# Designing a minibinder against ribosomal protein bS6

The target is small ribosomal subunit protein bS6 from Chloroflexota.

Target sequence: MRHYELTYIIASDVDEEAFNKALAQVQQWVEELGGRITETHRWGRRKLAYQIREYTEGHYVTQQLELPPQATKALERNLRLYVPIIRYLLVRADE

Starting binder: SKPSLEALRELIKEVEEFREKVKKISEEEAEKILRELVKKAEEYLKYVRGPYAIILFSIKQDAGEVKLSKKKIEELAAALDELLKEIEAAQ

In silico complex, binder last:
Amino acid sequence: MRHYELTYIIASDVDEEAFNKALAQVQQWVEELGGRITETHRWGRRKLAYQIREYTEGHYVTQQLELPPQATKALERNLRLYVPIIRYLLVRADE
Amino acid sequence: SKPSLEALRELIKEVEEFREKVKKISEEEAEKILRELVKKAEEYLKYVRGPYAIILFSIKQDAGEVKLSKKKIEELAAALDELLKEIEAAQ
């Protein structure tokens, strides 16, 4: 188990139900891969630094998670293929 | 350890100078300079978190595309300038 920080941007045109579904989907992937989410910070809807796809705004979410190191590629593949998430970044956060 | 505040300020100055001359140089030259500036900025990825980190990583990814239009180069340079200034202000 390693400690990671996952930040992702959810498309601005989702409603509250679709936003919550995206959060639940990420949680499900983490749990299926043998990990757990330890903290969630919702930064809210923010203007993007530049246009990504058709979006000029997005919903920023940062989560602290514990995950087996060998599972990081599978999590990143799931995030890459999930249309409502327009950007993601997974970094190791161990001290 | 992390890059110095003086190094960050020098990088901001380089990005500002690039933005002023980007229209006067070729697309190939502009693309090369942008990638060099992003490579210098990449040193901050391990020292920033959350929204700053994902924006910097996004700029790095897009600057690495095979072909960049001059419009895209200008857009990314402006985003990099703003981001580095926000990182500086958070110091």

All structures and outcomes here come from computation, and no affinity has been measured.

## Around the target's Tyr50 loop

Step 1. Binder residues Ile59, in helix 3, and Glu75, in helix 4, both lie against target Tyr50. What does I59A/E75N do?

Prediction: Predicted affinity decreases sharply, and the starting design remains the current lead. The binder cannot be placed reliably. Alanine may leave too little nonpolar surface against the tyrosine ring, though the two mutations are not separated.

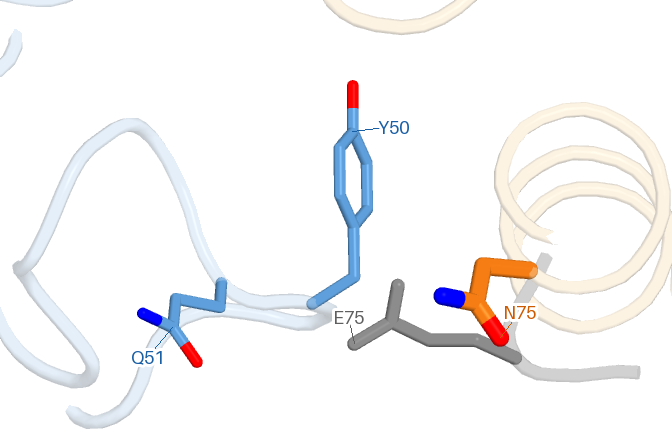
E75N near target Tyr50 and Gln51, with the old side chain gray, the new one orange and target residues blue. In every panel, a dashed line is a polar contact in that particular model; the text goes by what most predictions agree on, which may be fewer bonds.

Step 2. Binder Ser58, in helix 3, hydrogen-bonds to target Tyr50 and Arg87, while Glu75 rests on Tyr50. How does S58L/E75M compare?

Prediction: It scores below the current lead. Leu58 touches both target residues without hydrogen bonding, Met75 only grazes Tyr50, and binder Ile59 loses that ring. A new salt bridge from binder Glu86 to target Arg46 apparently cannot compensate. The serine's hydroxyl probably suits these polar partners better.

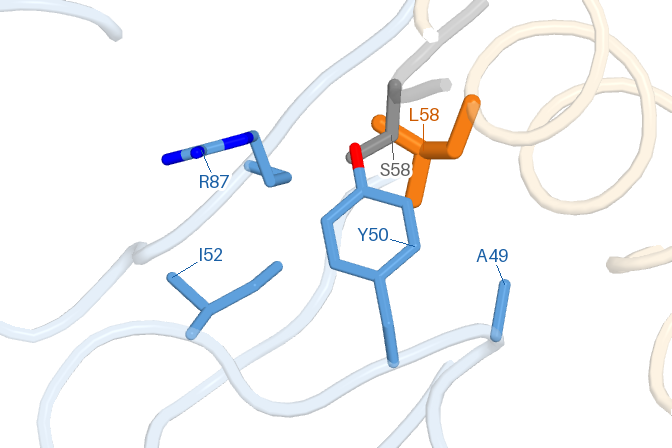
S58L beside target Ala49, Tyr50, Ile52 and Arg87.

## The target's strands and the adjoining loop

Step 3. Binder Phe57, in helix 3, contacts target Leu89, and Leu76, in helix 4, contacts target Tyr50. What follows from F57V/L76M?

Prediction: This design is expected to be a weaker binder. Both new residues keep those partners. Binder Arg49 gains a salt bridge to target Glu5, but binder Gly50 loses its backbone hydrogen bond there, and binder Ile54 leaves Leu89. Valine may cover Leu89 less well than a ring does.

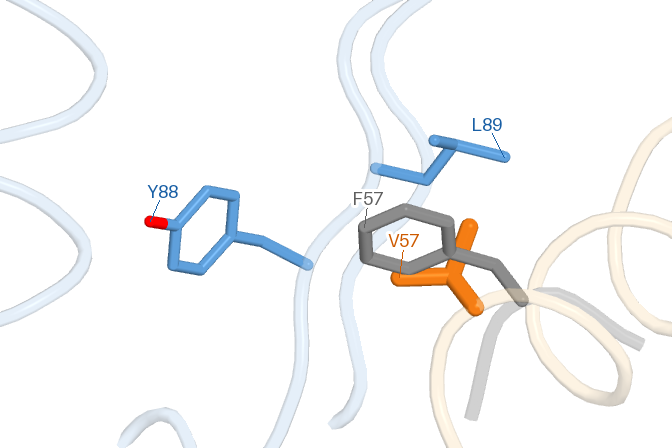
F57V beside target Tyr88 and Leu89.

Step 4. Arg49, in a binder loop, lies against target Glu5, and binder Leu76 against target Tyr50. What is the effect of R49K/L76Q?

Prediction: The variant comes out behind in the prediction. Neither new residue holds a lasting contact, and binder Gly50 again loses its hydrogen bond to Glu5. Polar glutamine is plausibly a poorer neighbour for the tyrosine ring than leucine.

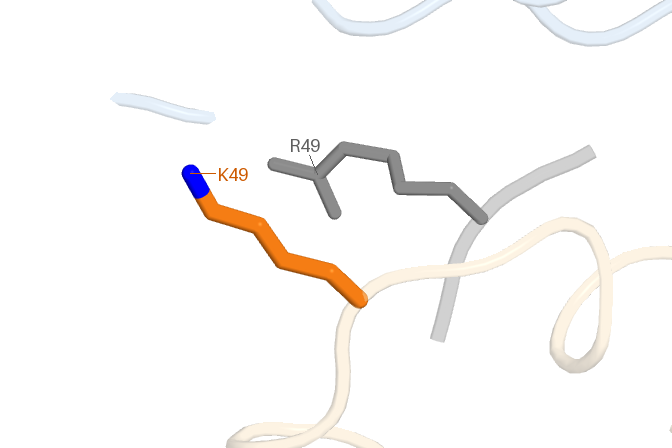
R49K, with the old binder laid onto the new pose and no target residue close enough to draw.

Step 5. In binder helix 3, Ala53 skims target Leu89, while Ile54 nestles among target Thr7, Tyr8, Ile9, Tyr60, Arg87, Tyr88 and Leu89. How does A53K/I54A fare?

Prediction: It underperforms badly in silico, with no dependable binding arrangement. Alanine probably leaves this broad, largely nonpolar patch underfilled, and lysine beside Leu89 may add to the cost.

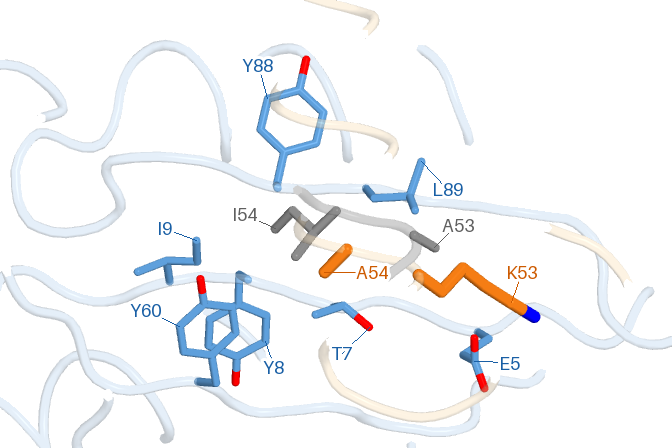
A53K/I54A among target Glu5, Thr7, Tyr8, Ile9, Tyr60, Tyr88 and Leu89.

Step 6. Binder Arg49 touches target Glu5, and binder Phe57 touches target Leu89. What happens with R49K/F57Y?

Prediction: Predicted affinity is essentially unchanged, so the current lead stays. Tyr57 keeps a ring against Leu89, while Lys49 has no stable partner and binder Ile55 loses target Ala49. Lysine seems tolerable here, which points toward L76Q as the main cost in step 4.

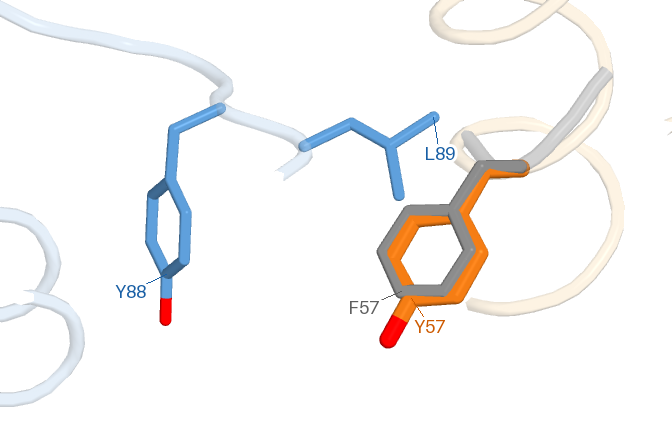
F57Y beside target Tyr88 and Leu89.

Step 7. Binder Phe57 meets target Leu89, and binder Ile59 meets target Tyr50. Where does F57L/I59T land?

Prediction: It falls far below the current lead in the prediction, and its placement is uncertain. Losing the ring at 57 could matter, as could putting a smaller, more polar side chain at 59.

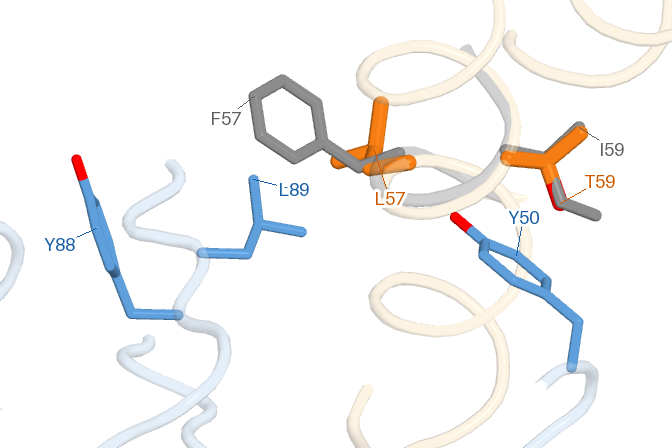
F57L/I59T with target Tyr50, Tyr88 and Leu89.

## The start of binder helix 3

Step 8. Binder Pro51 sits against target Trp43 and Tyr60, and binder Ile59 against target Tyr50. What does P51L/I59H bring?

Prediction: A much weaker binder is expected, and no trustworthy complex emerges. Proline fits well at the start of a helix and against aromatic rings, roles that leucine may not reproduce. Histidine also makes position 59 more polar.

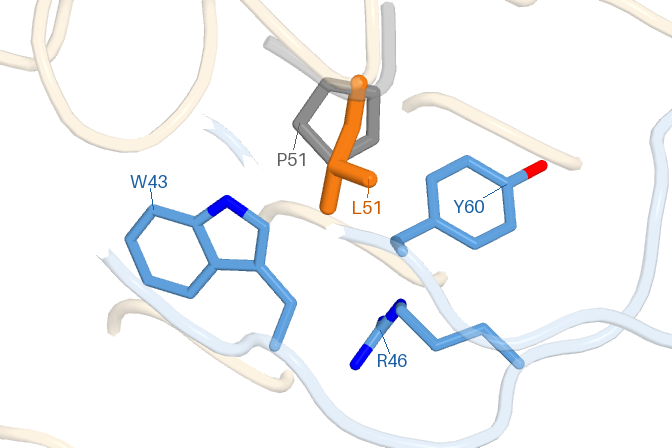
P51L near target Trp43, Arg46 and Tyr60.

Step 9. P51V/I59W changes the same binder residues, which face target Trp43 and Tyr60, and target Tyr50, respectively. How does this pair do?

Prediction: Predicted affinity drops steeply, again without a reliable placement. Valine lacks proline's backbone constraint, and tryptophan may be too bulky beside Tyr50. Either could be responsible.

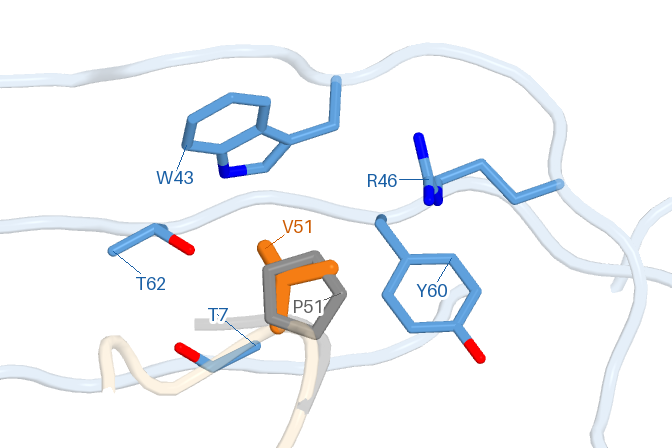
P51V near target Thr7, Trp43, Arg46, Tyr60 and Thr62.

Step 10. Binder Arg49 borders target Glu5, and binder Ala53 just reaches target Leu89. What comes of R49Y/A53F?

Prediction: The design comes out far behind in the prediction, with its position on the target unresolved. Phenylalanine may crowd the space at 53, while tyrosine removes a positive charge near Glu5.

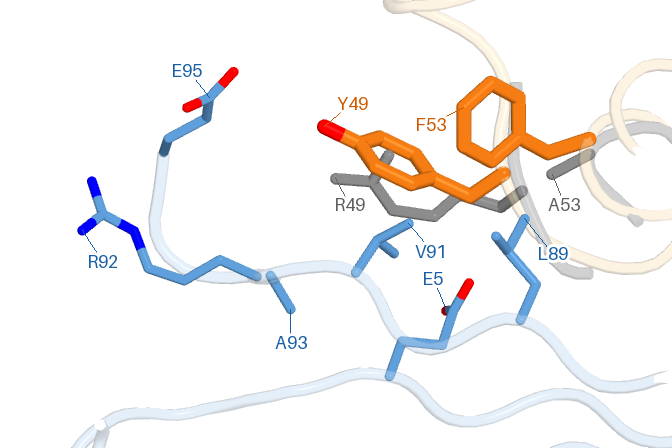
R49Y/A53F near target Glu5, Leu89, Val91 and Arg92.

Step 11. Binder Ile54 fills the patch around target Thr7, Ile9, Tyr60 and Tyr88, and shares target Leu89 with binder Phe57. What does I54L/F57Y do?

Prediction: Predicted affinity increases, and this design becomes the current lead, carrying both mutations forward. Leu54 keeps the isoleucine's partners except Leu89, which Tyr57 still covers. F57Y made little difference alongside R49K, so leucine's different branching may be the advantage, but I54L is not tested alone.

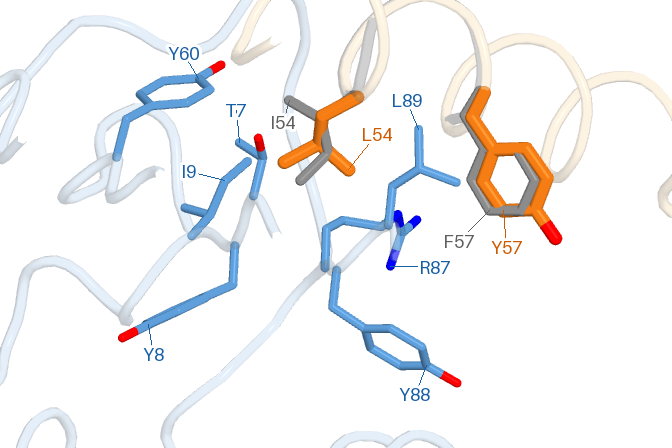
I54L/F57Y with target Thr7, Tyr8, Ile9, Tyr60, Arg87, Tyr88 and Leu89.

Step 12. In the current lead, binder Arg49 still touches target Glu5, and binder Ala53 brushes target Leu89. How does R49Y/A53V compare?

Prediction: It scores far below the current lead. Tyr49 contacts target Trp43 instead of Glu5, and Val53 presses on Leu89. Farther along, target Tyr50 gains binder Glu75 but loses binder Ile59, Ala79 and a hydrogen bond from Ser58. Added bulk at one end may shift the helix and loosen the other.

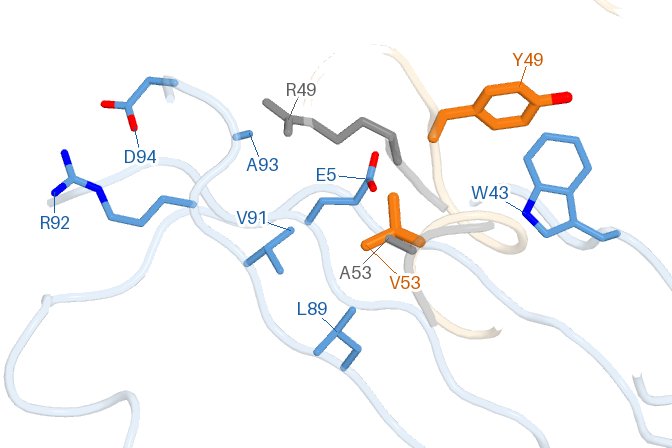
R49Y/A53V near target Glu5, Trp43, Leu89, Val91 and Arg92.

Step 13. Binder Pro51 lies on target Trp43 and Tyr60, with binder Ala53 at the edge of target Leu89. What is the result of P51N/A53G?

Prediction: This variant underperforms by a wide margin in silico. Asn51 keeps Tyr60 but loses Trp43, and Gly53 remains only marginally in touch with Leu89. The lost aromatic contact and a more flexible helix are both plausible causes.

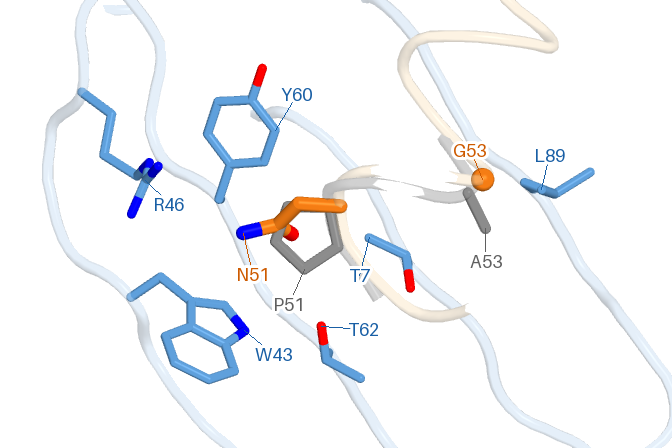
P51N/A53G near target Trp43, Tyr60 and Leu89.

## Where helices 3 and 4 meet the target loop

Step 14. In binder helix 4, Leu76 touches target Tyr50, and Ala79 touches target Ala49 and Tyr50. What happens with L76K/A79E?

Prediction: A large decrease in affinity is predicted, and the complex cannot be modelled with confidence. Long, charged side chains probably suit this close, nonpolar contact poorly.

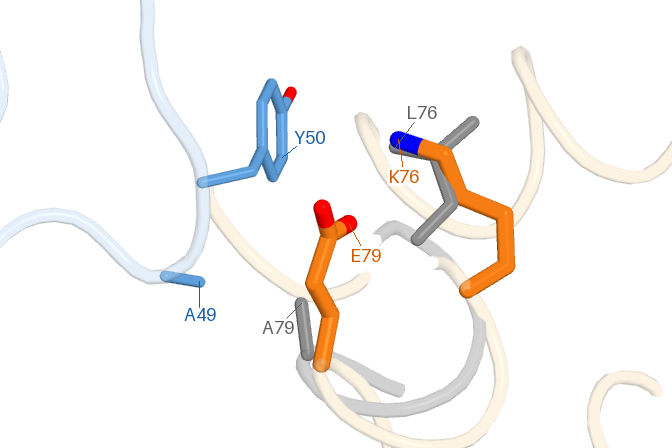
L76K/A79E beside target Ala49 and Tyr50.

Step 15. Binder Ala53 lightly contacts target Leu89, and binder Ile59 rests against target Tyr50. How does A53I/I59Y fare?

Prediction: It is expected to bind much more weakly, and has no well-defined placement. Both side chains grow, so crowding is possible at either site.

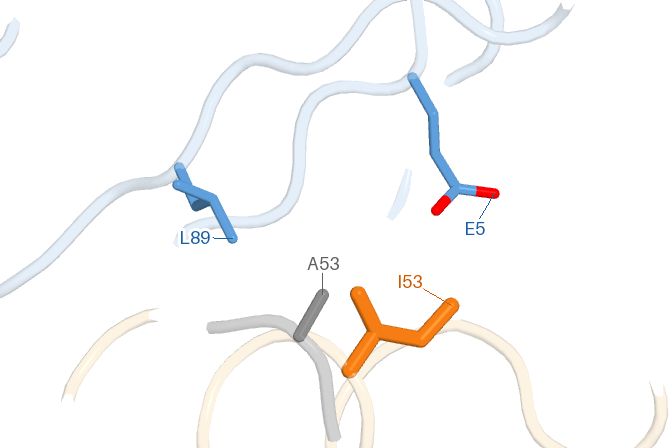
A53I near target Glu5 and Leu89.

Step 16. Val48, in a binder loop, has no persistent target partner, and binder Glu75 now only grazes target Tyr50 and Gln51. What does V48L/E75N do?

Prediction: The variant outperforms the current lead in silico and replaces it, with both mutations kept. Leu48 likewise makes no lasting contact, and Asn75 just brushes Tyr50, so the contacts do not explain the gain. Since E75N is accepted here, I59A is the likelier cause of the loss in step 1.

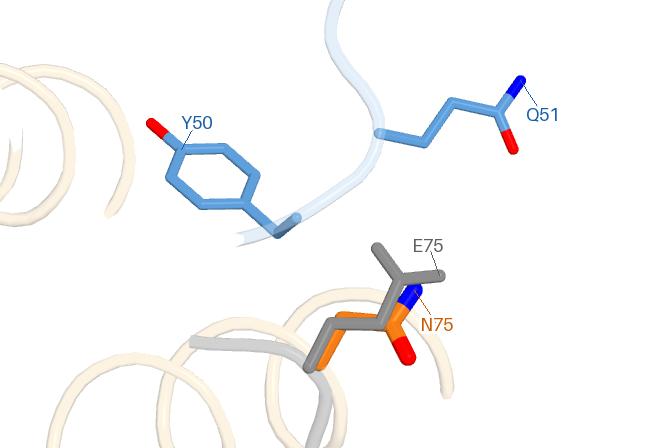
E75N near target Tyr50 and Gln51.

## What this target wants from a binder

The best design overall carries V48L/I54L/F57Y/E75N. It comes out far ahead of the start in the prediction, with a confidently modelled interface.

Final binder: SKPSLEALRELIKEVEEFREKVKKISEEEAEKILRELVKKAEEYLKYLRGPYALILYSIKQDAGEVKLSKKKIENLAAALDELLKEIEAAQ

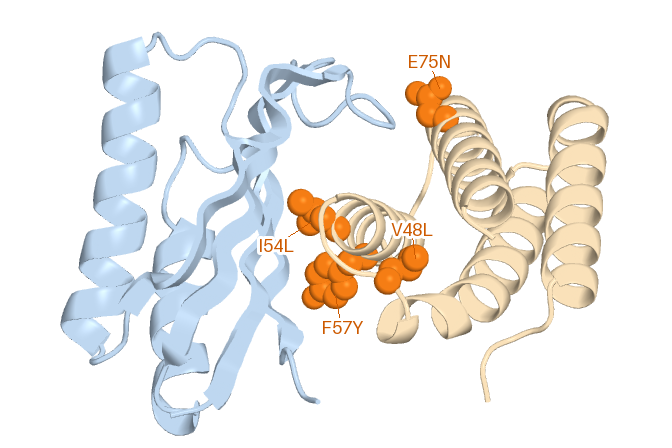
The final complex, with the target pale blue, the binder pale orange and side chains that differ from the start as orange spheres.

Because mutations come in pairs, preferences at single positions remain inferences. Along the target's strands, the predictions favor a sizeable aliphatic residue at binder position 54, leucine in the best design, and an aromatic ring at 57 against target Leu89. They favor binder Pro51 against target Trp43 and Tyr60, and alanine at 53. Binder Gly50 offers a backbone hydrogen bond to target Glu5, with a basic residue at 49 alongside.

Around target Tyr50, the predictions favor nonpolar contact from binder Ile59, Leu76 and Ala79. Binder Ser58 and Asp62 hydrogen-bond to that tyrosine and also engage target Arg87, through a hydrogen bond and a salt bridge respectively. Peripheral binder positions 48 and 75 accept leucine and asparagine.

The predictions argue against shrinking binder position 54, removing the hydroxyl at 58, or putting polar or charged side chains at 76 and 79. They also favor leaving binder Pro51, Ala53 and Ile59 alone, since every variant that replaces one of them falls far behind.